A lone tryptophan sits on a helix beside a patch of strand and loop in molybdopterin converting factor subunit 1 from Rhodobacterales. This protein is the target, and the binder is a 120-residue nanobody. Every structure and outcome here is an in silico prediction, with binding judged by a model's scoring of the interface.

Target sequence: MQVYYFSWVREKVGTGQEEIQTNSNTVKDLIDELSSKGENYTLAFSNLEHIKVAVDQVFVSDFNHPIKNAKEIAFFPPVTGG

Starting nanobody: QVQLVESGGGLVQAGGSLRLSCAASGSVSELDVLGWYRQAPGKQREVVATSLDEYFAAYADSVKGRFTISRDNDKNTVDLQMNNLKPEDTADYYCRATKYSSDDSPVDYWGQGTQVTVSS

Predicted complex (target, then binder):
């Protein structure tokens, strides 16, 4: 699975993309896994209201969204108010 | 300051195509995320497509496979190619540009909008 980071998320994580081998079943499980990778990831994901997600280039609003068959996931700043 | 000007709206038959364009001018060098939003009468404004960088985009589920956002950082434009249009795509379409910073609140710029009407 390819994971992409954009804007300030990319700056905090320190890379724009990486390949992740994961058994996570949902977006939230993946976020928890990524948050554990190191201090820069912990800081990037410390406030989830400032993180938006697209699974295979489609916006998702629910972090319980399944990812088992996803090929790519993107994390980026909010695209609507605030 | 940044100014955003949309163009390309109009009346189109269902199944047809339309291309919206948004030109950015002013202090454009620090713009980060560009996108297209829409608002139908009596509904909340919703995101349609976002250009996350020059090569990567995300879409609302309702438009994925029909709409394509494209960004040209040399021309400071973001376009929305809309194919296989449906009556439910009828809305005012708005260009948005956002500068994000981890240290400051995001700065948003909005265009005036362009109307798209899809007749059956």
């Amino acid at each position: 699975m390819q994971v992409y980071y954009f804007s300030w998320v990319r700056e905090k994580v320190g890379t724009g993309q990486e390949e992740i081998q994961t058994n996570s079943n949902t977006v939230k499980d993946l976020i928890d896994e990524l948050s554990s990778k190191g201090e820069n990831y912990t800081l990037a994901f410390s406030n989830l209201e400032h993180i938006k997600v697209a699974v295979d280039q489609v916006f998702v609003s629910d972090f319980n969204h399944p990812i088992k068959n996803a090929k790519e996931i993107a994390f980026f700043p909010p695209v609507t108010g605030g | 300051q940044v100014q955003l000007v949309e163009s390309g709206g109009g009346l189109v038959q269902a199944g047809g195509s339309l291309r919206l364009s948004c030109a950015a001018s002013g202090s454009v060098s620090e713009l980060d995320v560009l996108g297209w939003y829409r608002q139908a009468p009596g509904k909340q404004r919703e995101v349609v497509a976002t250009s996350l960088d020059e090569y990567f985009a995300a879409y609302a589920d309702s438009v994925k496979g029909r709409f394509t956002i494209s960004r040209d950082n040399d021309k400071n434009t973001v376009d929305l190619q809309m194919n296989n249009l449906k009556p439910e795509d009828t809305a005012d379409y708005y260009c948005r540009a956002t500068k994000y910073s981890s240290d400051d609140s995001p700065v948003d710029y909005w265009g005036q909008g362009t109307q798209v009407t899809v007749s059956s």

Numbering runs sequentially along each chain, without an antibody scheme. The tryptophan is target W8, next to a loop running from P77 to G81, while the strands supply Y4, F6, E72, A74 and F76, and another loop supplies Q57, V58 and F59. Each step makes substitutions in the binder's parent sequence, the best design so far.

The first step is F56V+A58W, both in CDR2. Binder F56 lies across target Y4, F6, E72 and A74, and A58 touches target F59. Predicted affinity is far lower, and the model cannot place the variant reliably. A lost ring or crowding by tryptophan could be responsible.

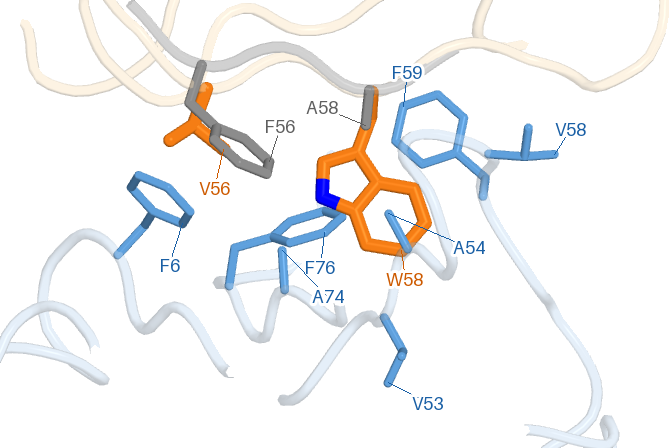
F56V+A58W laid onto the parent's pose near target F6, F59 and A74, with old side chains gray, new ones orange and target residues blue. Only one of the repeated predictions is pictured each time, with dashes for its possible hydrogen bonds; the discussion ignores those that don't recur across predictions.

F56N+Y59Q replaces the same ring along with CDR2's Y59, whose backbone hydrogen-bonds to that of target Q57 and F59. The pair is computed to be very unfavorable. The pose shifts, and although those backbone bonds survive, N56 reaches only target F6. Asparagine is probably too small and polar for this surface.

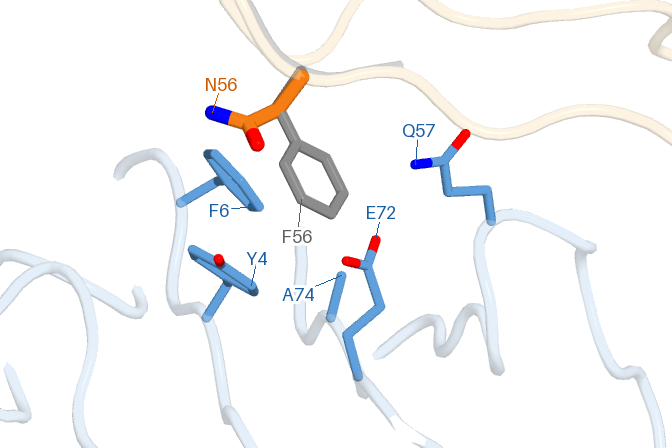
F56N with target Y4, F6, E72 and A74.

S102E changes a CDR3 serine with no lasting target contact. It is predicted to be harmless but no improvement, so the parent stays. The glutamate touches target W8 and forms a salt bridge with K12, perhaps too exposed to water to add much.

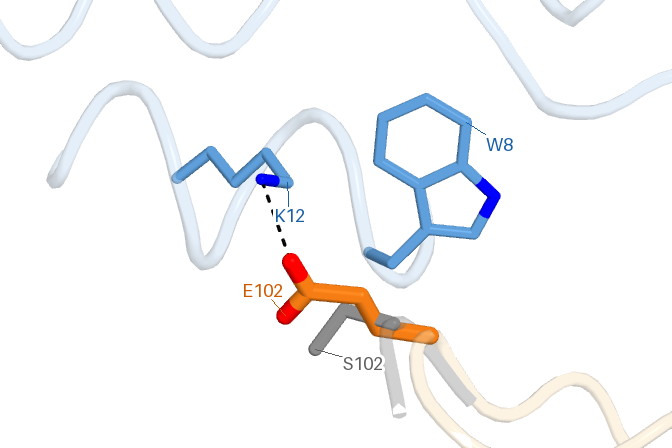
S102E with target W8 and K12.

In A57N+Y100L, binder A57 starts with a backbone hydrogen bond to target Q57, while Y100 in CDR3 meets target W8 and P77 and bonds to the P78 backbone. The variant is inferior by the score. N57 only grazes Q57, and L100 touches S7 and P77 but loses W8 and P78. Binder D32 also loses its bond to target S7. Either substitution could carry the cost.

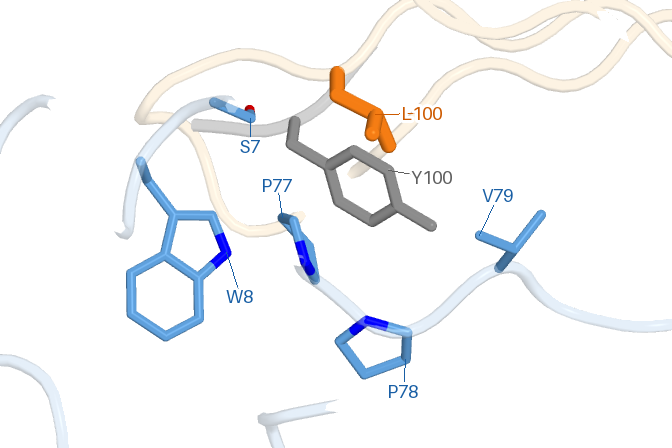
Y100L with target S7, W8, P77 and P78.

F56Y adds a hydroxyl to the ring covering target Y4, F6, E72 and A74. Predicted affinity is higher, and this becomes the parent sequence. Tyrosine keeps those contacts, reaches target Q57 and hydrogen-bonds to E72. The likely benefit is a polar bond gained without giving up aromatic packing.

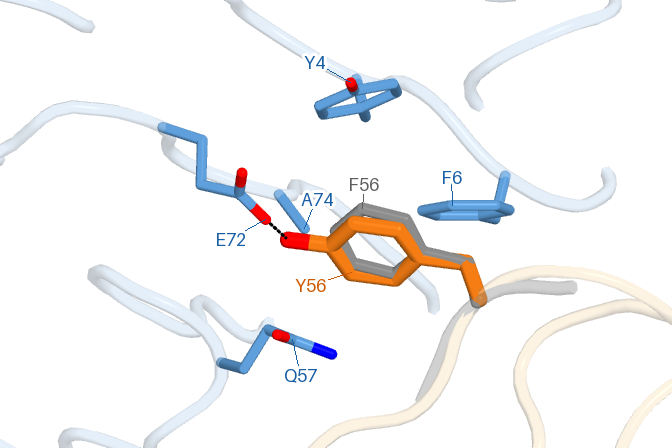
F56Y with target Y4, F6, Q57, E72 and A74.

D53S+S101D alters a CDR2 aspartate beside target F6 and a CDR3 serine with no steady partner. The score is about level, and neither is kept. S53 still touches F6 and D101 finds nothing, suggesting that neither position depends much on charge.

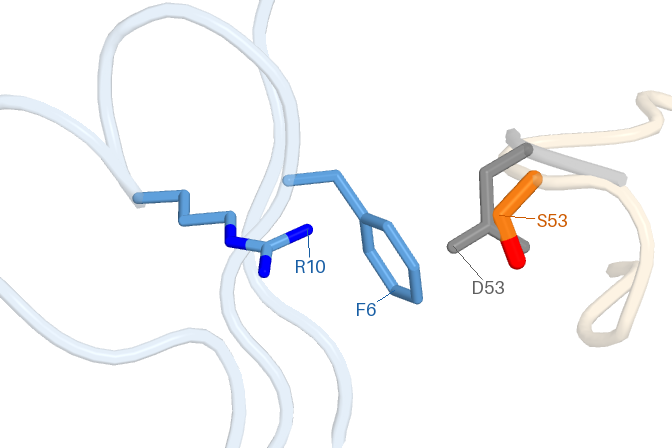
D53S with target F6 and R10.

T50I+R96Y changes CDR2's T50, against target F59, and CDR3's R96, bonded to the target V79 backbone. The pair is computed to be neutral and is set aside. I50 adds contact with V79, and Y96 touches and hydrogen-bonds to both V79 and T80. Extra contacts need not raise predicted affinity.

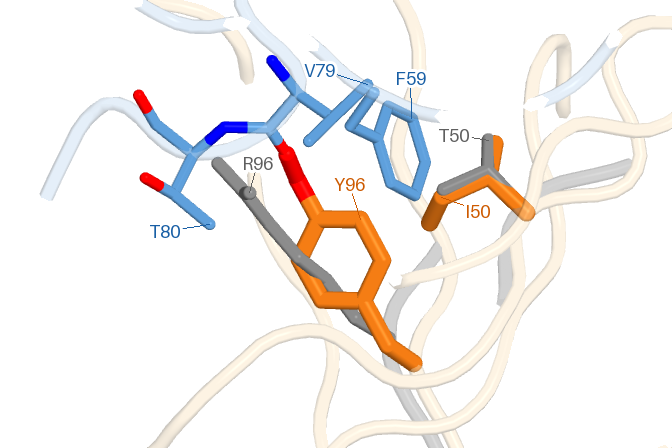
T50I+R96Y with target F59, V79 and T80.

L52I+S102G involves the CDR2 leucine resting on target F6 and F76, plus the free serine in CDR3. It is predicted to be very harmful. I52 keeps both partners and G102 has none, so the local contacts do not explain the drop. Elsewhere, binder D32 loses its bond to target S7; branching near the backbone or a looser CDR3 may disturb the fit.

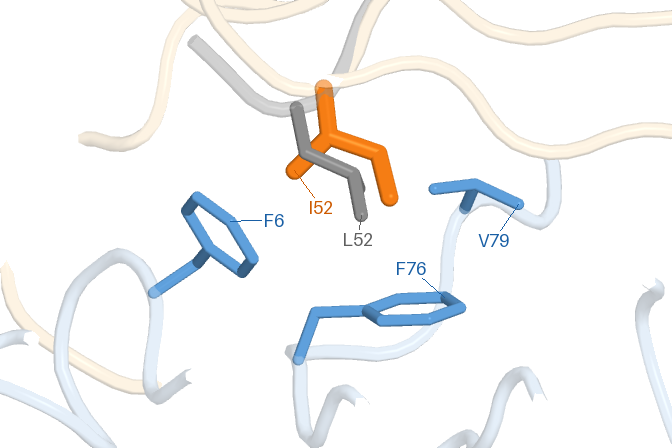
L52I with target F6, F76 and V79.

L52F+A58V enlarges that leucine and the alanine touching target F59. Predicted affinity is essentially unchanged, and the parent stands. F52 adds target V79, and the new valine adds target A54, Q57 and V58. However, binder T50 and D53 lose their contacts, so gains and losses may cancel.

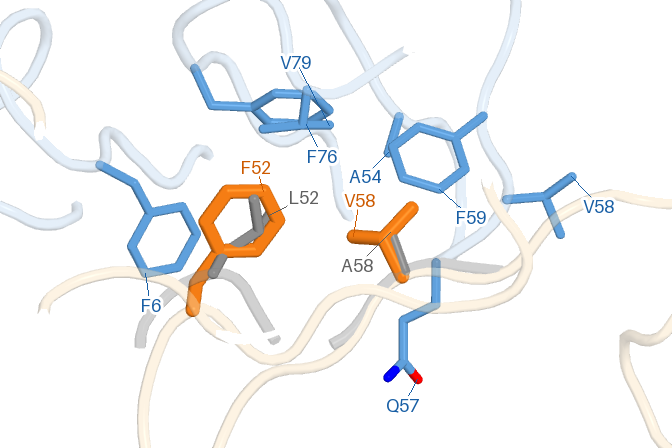
L52F+A58V with target F6, A54, F59, F76 and V79.

T50F+Y56I replaces the threonine against target F59 and the tyrosine bonded to target E72. The result is far inferior by the score. F50 reaches F59 and V79, but I56 holds only target Y4 and F6, and binder A57 loses its bond to target Q57. Greasiness alone seems a poor replacement for the ring, though F50 may share the blame.

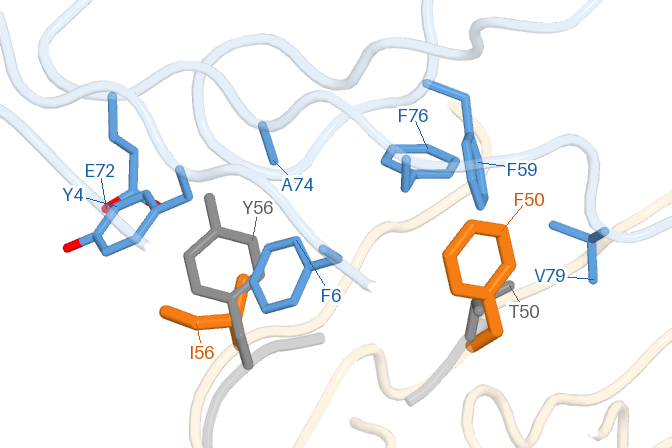
T50F+Y56I with target Y4, F6, F59, E72 and V79.

Y56R+S101G exchanges the same tyrosine and the noncontacting S101. This is computed to be unfavorable. R56 touches target Y4 and F6 and hydrogen-bonds to Y4, but makes no salt bridge with E72, while G101 touches nothing. Arginine's long, flat-tipped side chain may imitate a ring only in part.

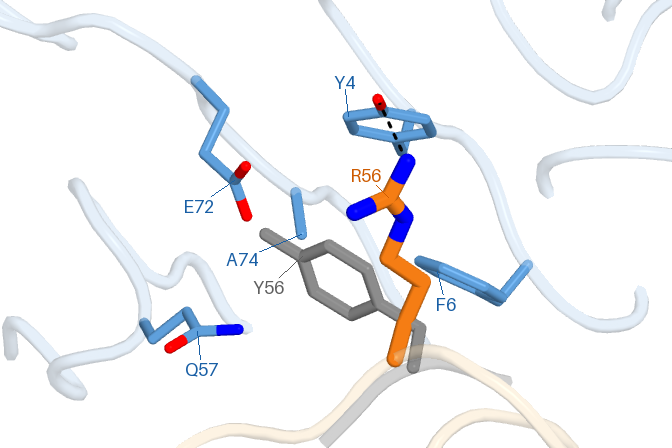
Y56R with target Y4, F6 and E72.

Y56T+S102I again takes the ring off the target's strands and alters the unengaged S102. Predicted affinity is much lower. T56 retains only target F6, and I102 finds no partner. The uncovered strand surface is the likelier cause.

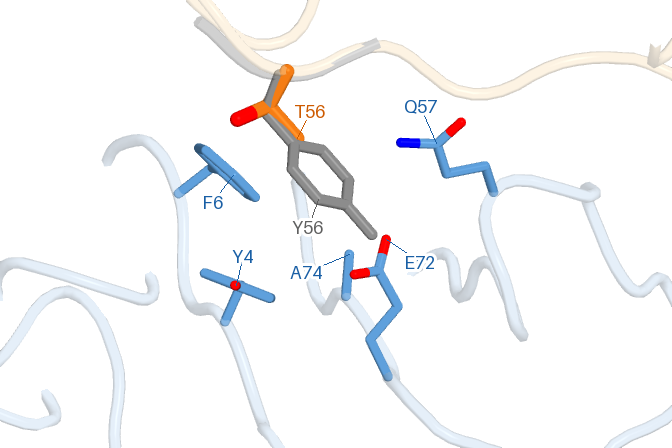
Y56T with target Y4, F6, E72 and A74.

T50V+Y59I changes the threonine touching target F59 and the tyrosine whose backbone pairs with target Q57 and F59. Together they are predicted to be helpful, giving a new parent sequence. V50 touches both F59 and V79, and I59 preserves the backbone pairing, although binder A57 and K64 lose hold of target Q57. Swapping a hydroxyl for a methyl plausibly suits the hydrophobic surroundings of position 50, but the two effects are not separated.

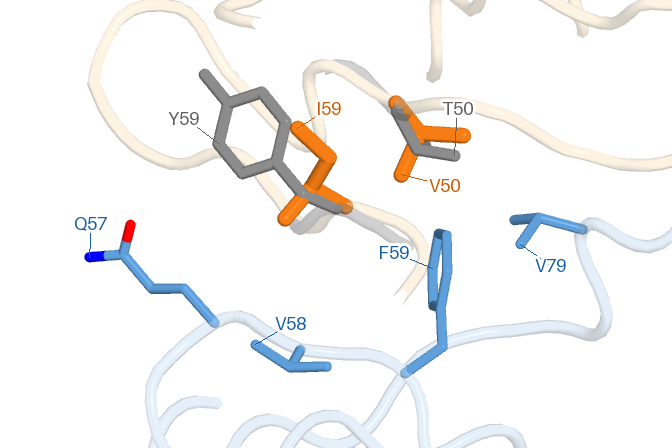
T50V+Y59I with target Q57, V58, F59 and V79.

I59Y+Y100W restores tyrosine at the backbone-paired position and replaces Y100, which in this parent touches target P77 and bonds to the P78 backbone. The variant is superior by the score, and both are carried forward. W100 gives up that bond but lies against target W8, P77 and P78, and binder A57 and K64 regain target Q57. A broad indole should stack well on prolines, though the restored tyrosine may also contribute.

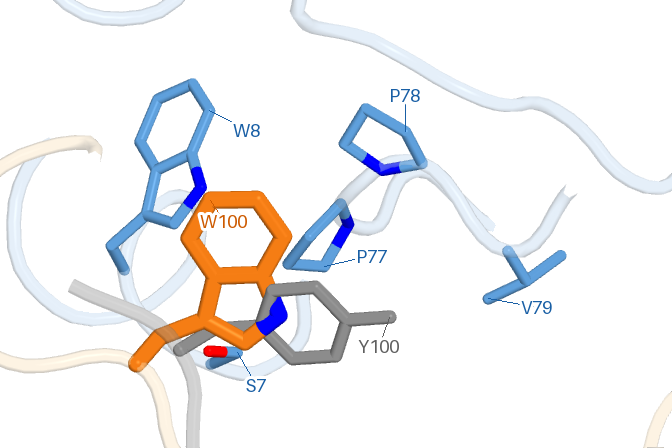
Y100W with target W8, P77 and P78.

Y56S, made alone, removes the ring spanning target Y4, F6, Q57, E72 and A74. It is computed to be highly unfavorable. Serine touches only F6, and framework residues Y37 and R45 lose target G81. This isolates position 56, where a hydroxyl apparently needs the ring to cover the surface and reach E72.

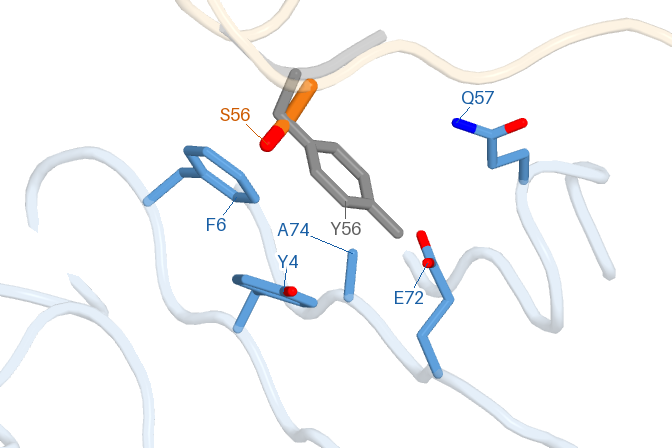
Y56S with target Y4, F6, Q57, E72 and A74.

Y59F removes only the hydroxyl from the binder residue backbone-paired with target Q57 and F59. Predicted affinity is lower. The backbone bonds remain, and the contacts offer no explanation for the loss.

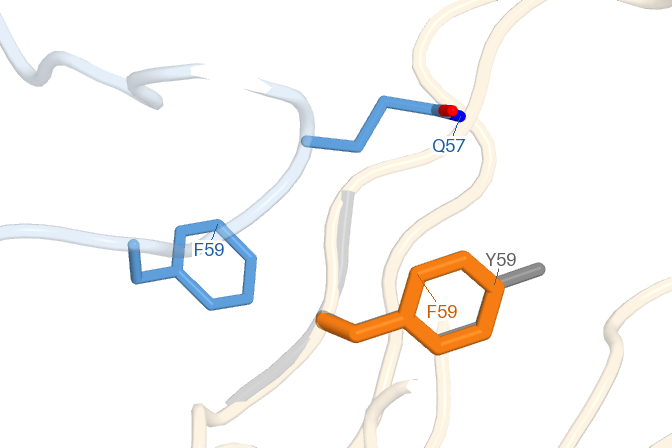
Y59F with target Q57 and F59.

V33A+Y59G trims a CDR1 valine that brushes target V79 and strips the side chain from the same backbone-paired tyrosine. The pair is predicted to be very harmful. G59 still makes its backbone bonds, but A33 has no steady contact, and the binder loses its contacts with target S7 and G81. Both side chains may help hold the nanobody's binding face in shape.

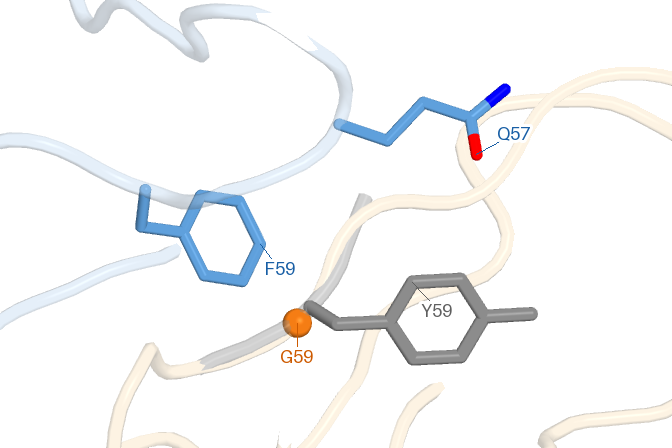
Y59G with target Q57 and F59.

The best design overall is the one produced by I59Y+Y100W. It differs from the start by T50V+F56Y+Y100W, with far higher predicted affinity and a confidently modelled interface.

Final nanobody: QVQLVESGGGLVQAGGSLRLSCAASGSVSELDVLGWYRQAPGKQREVVAVSLDEYYAAYADSVKGRFTISRDNDKNTVDLQMNNLKPEDTADYYCRATKWSSDDSPVDYWGQGTQVTVSS

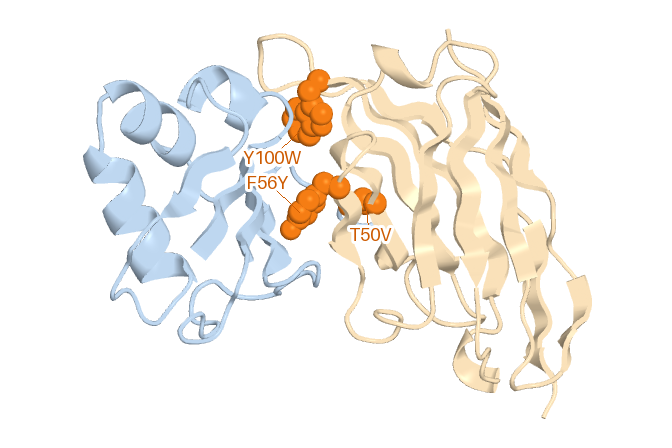
The final complex, with the target pale blue, the binder pale orange and the side chains that differ from the start as orange spheres.

The predictions favor, most clearly, an aromatic ring at binder position 56 covering target Y4, F6 and A74, preferably tyrosine for its bond to E72. They also favor a small hydrophobic residue such as valine at 50 against target F59 and V79, and a large aromatic at 100 against target W8, P77 and P78, though both were tested only alongside other substitutions. Binder position 52 suits leucine or phenylalanine against target F6 and F76. Position 59 pairs with the target through its backbone, yet tyrosine is preferred to phenylalanine there. Binder Y37, R45 and R96 complete the modelled interface with hydrogen bonds to the target backbone from V79 to G81.

The main thing to avoid is a nonaromatic residue at 56. The combinations containing W58, I52, L100 or G59 in the binder also warrant caution, and adding negative charge at 101 or 102 brings no predicted gain.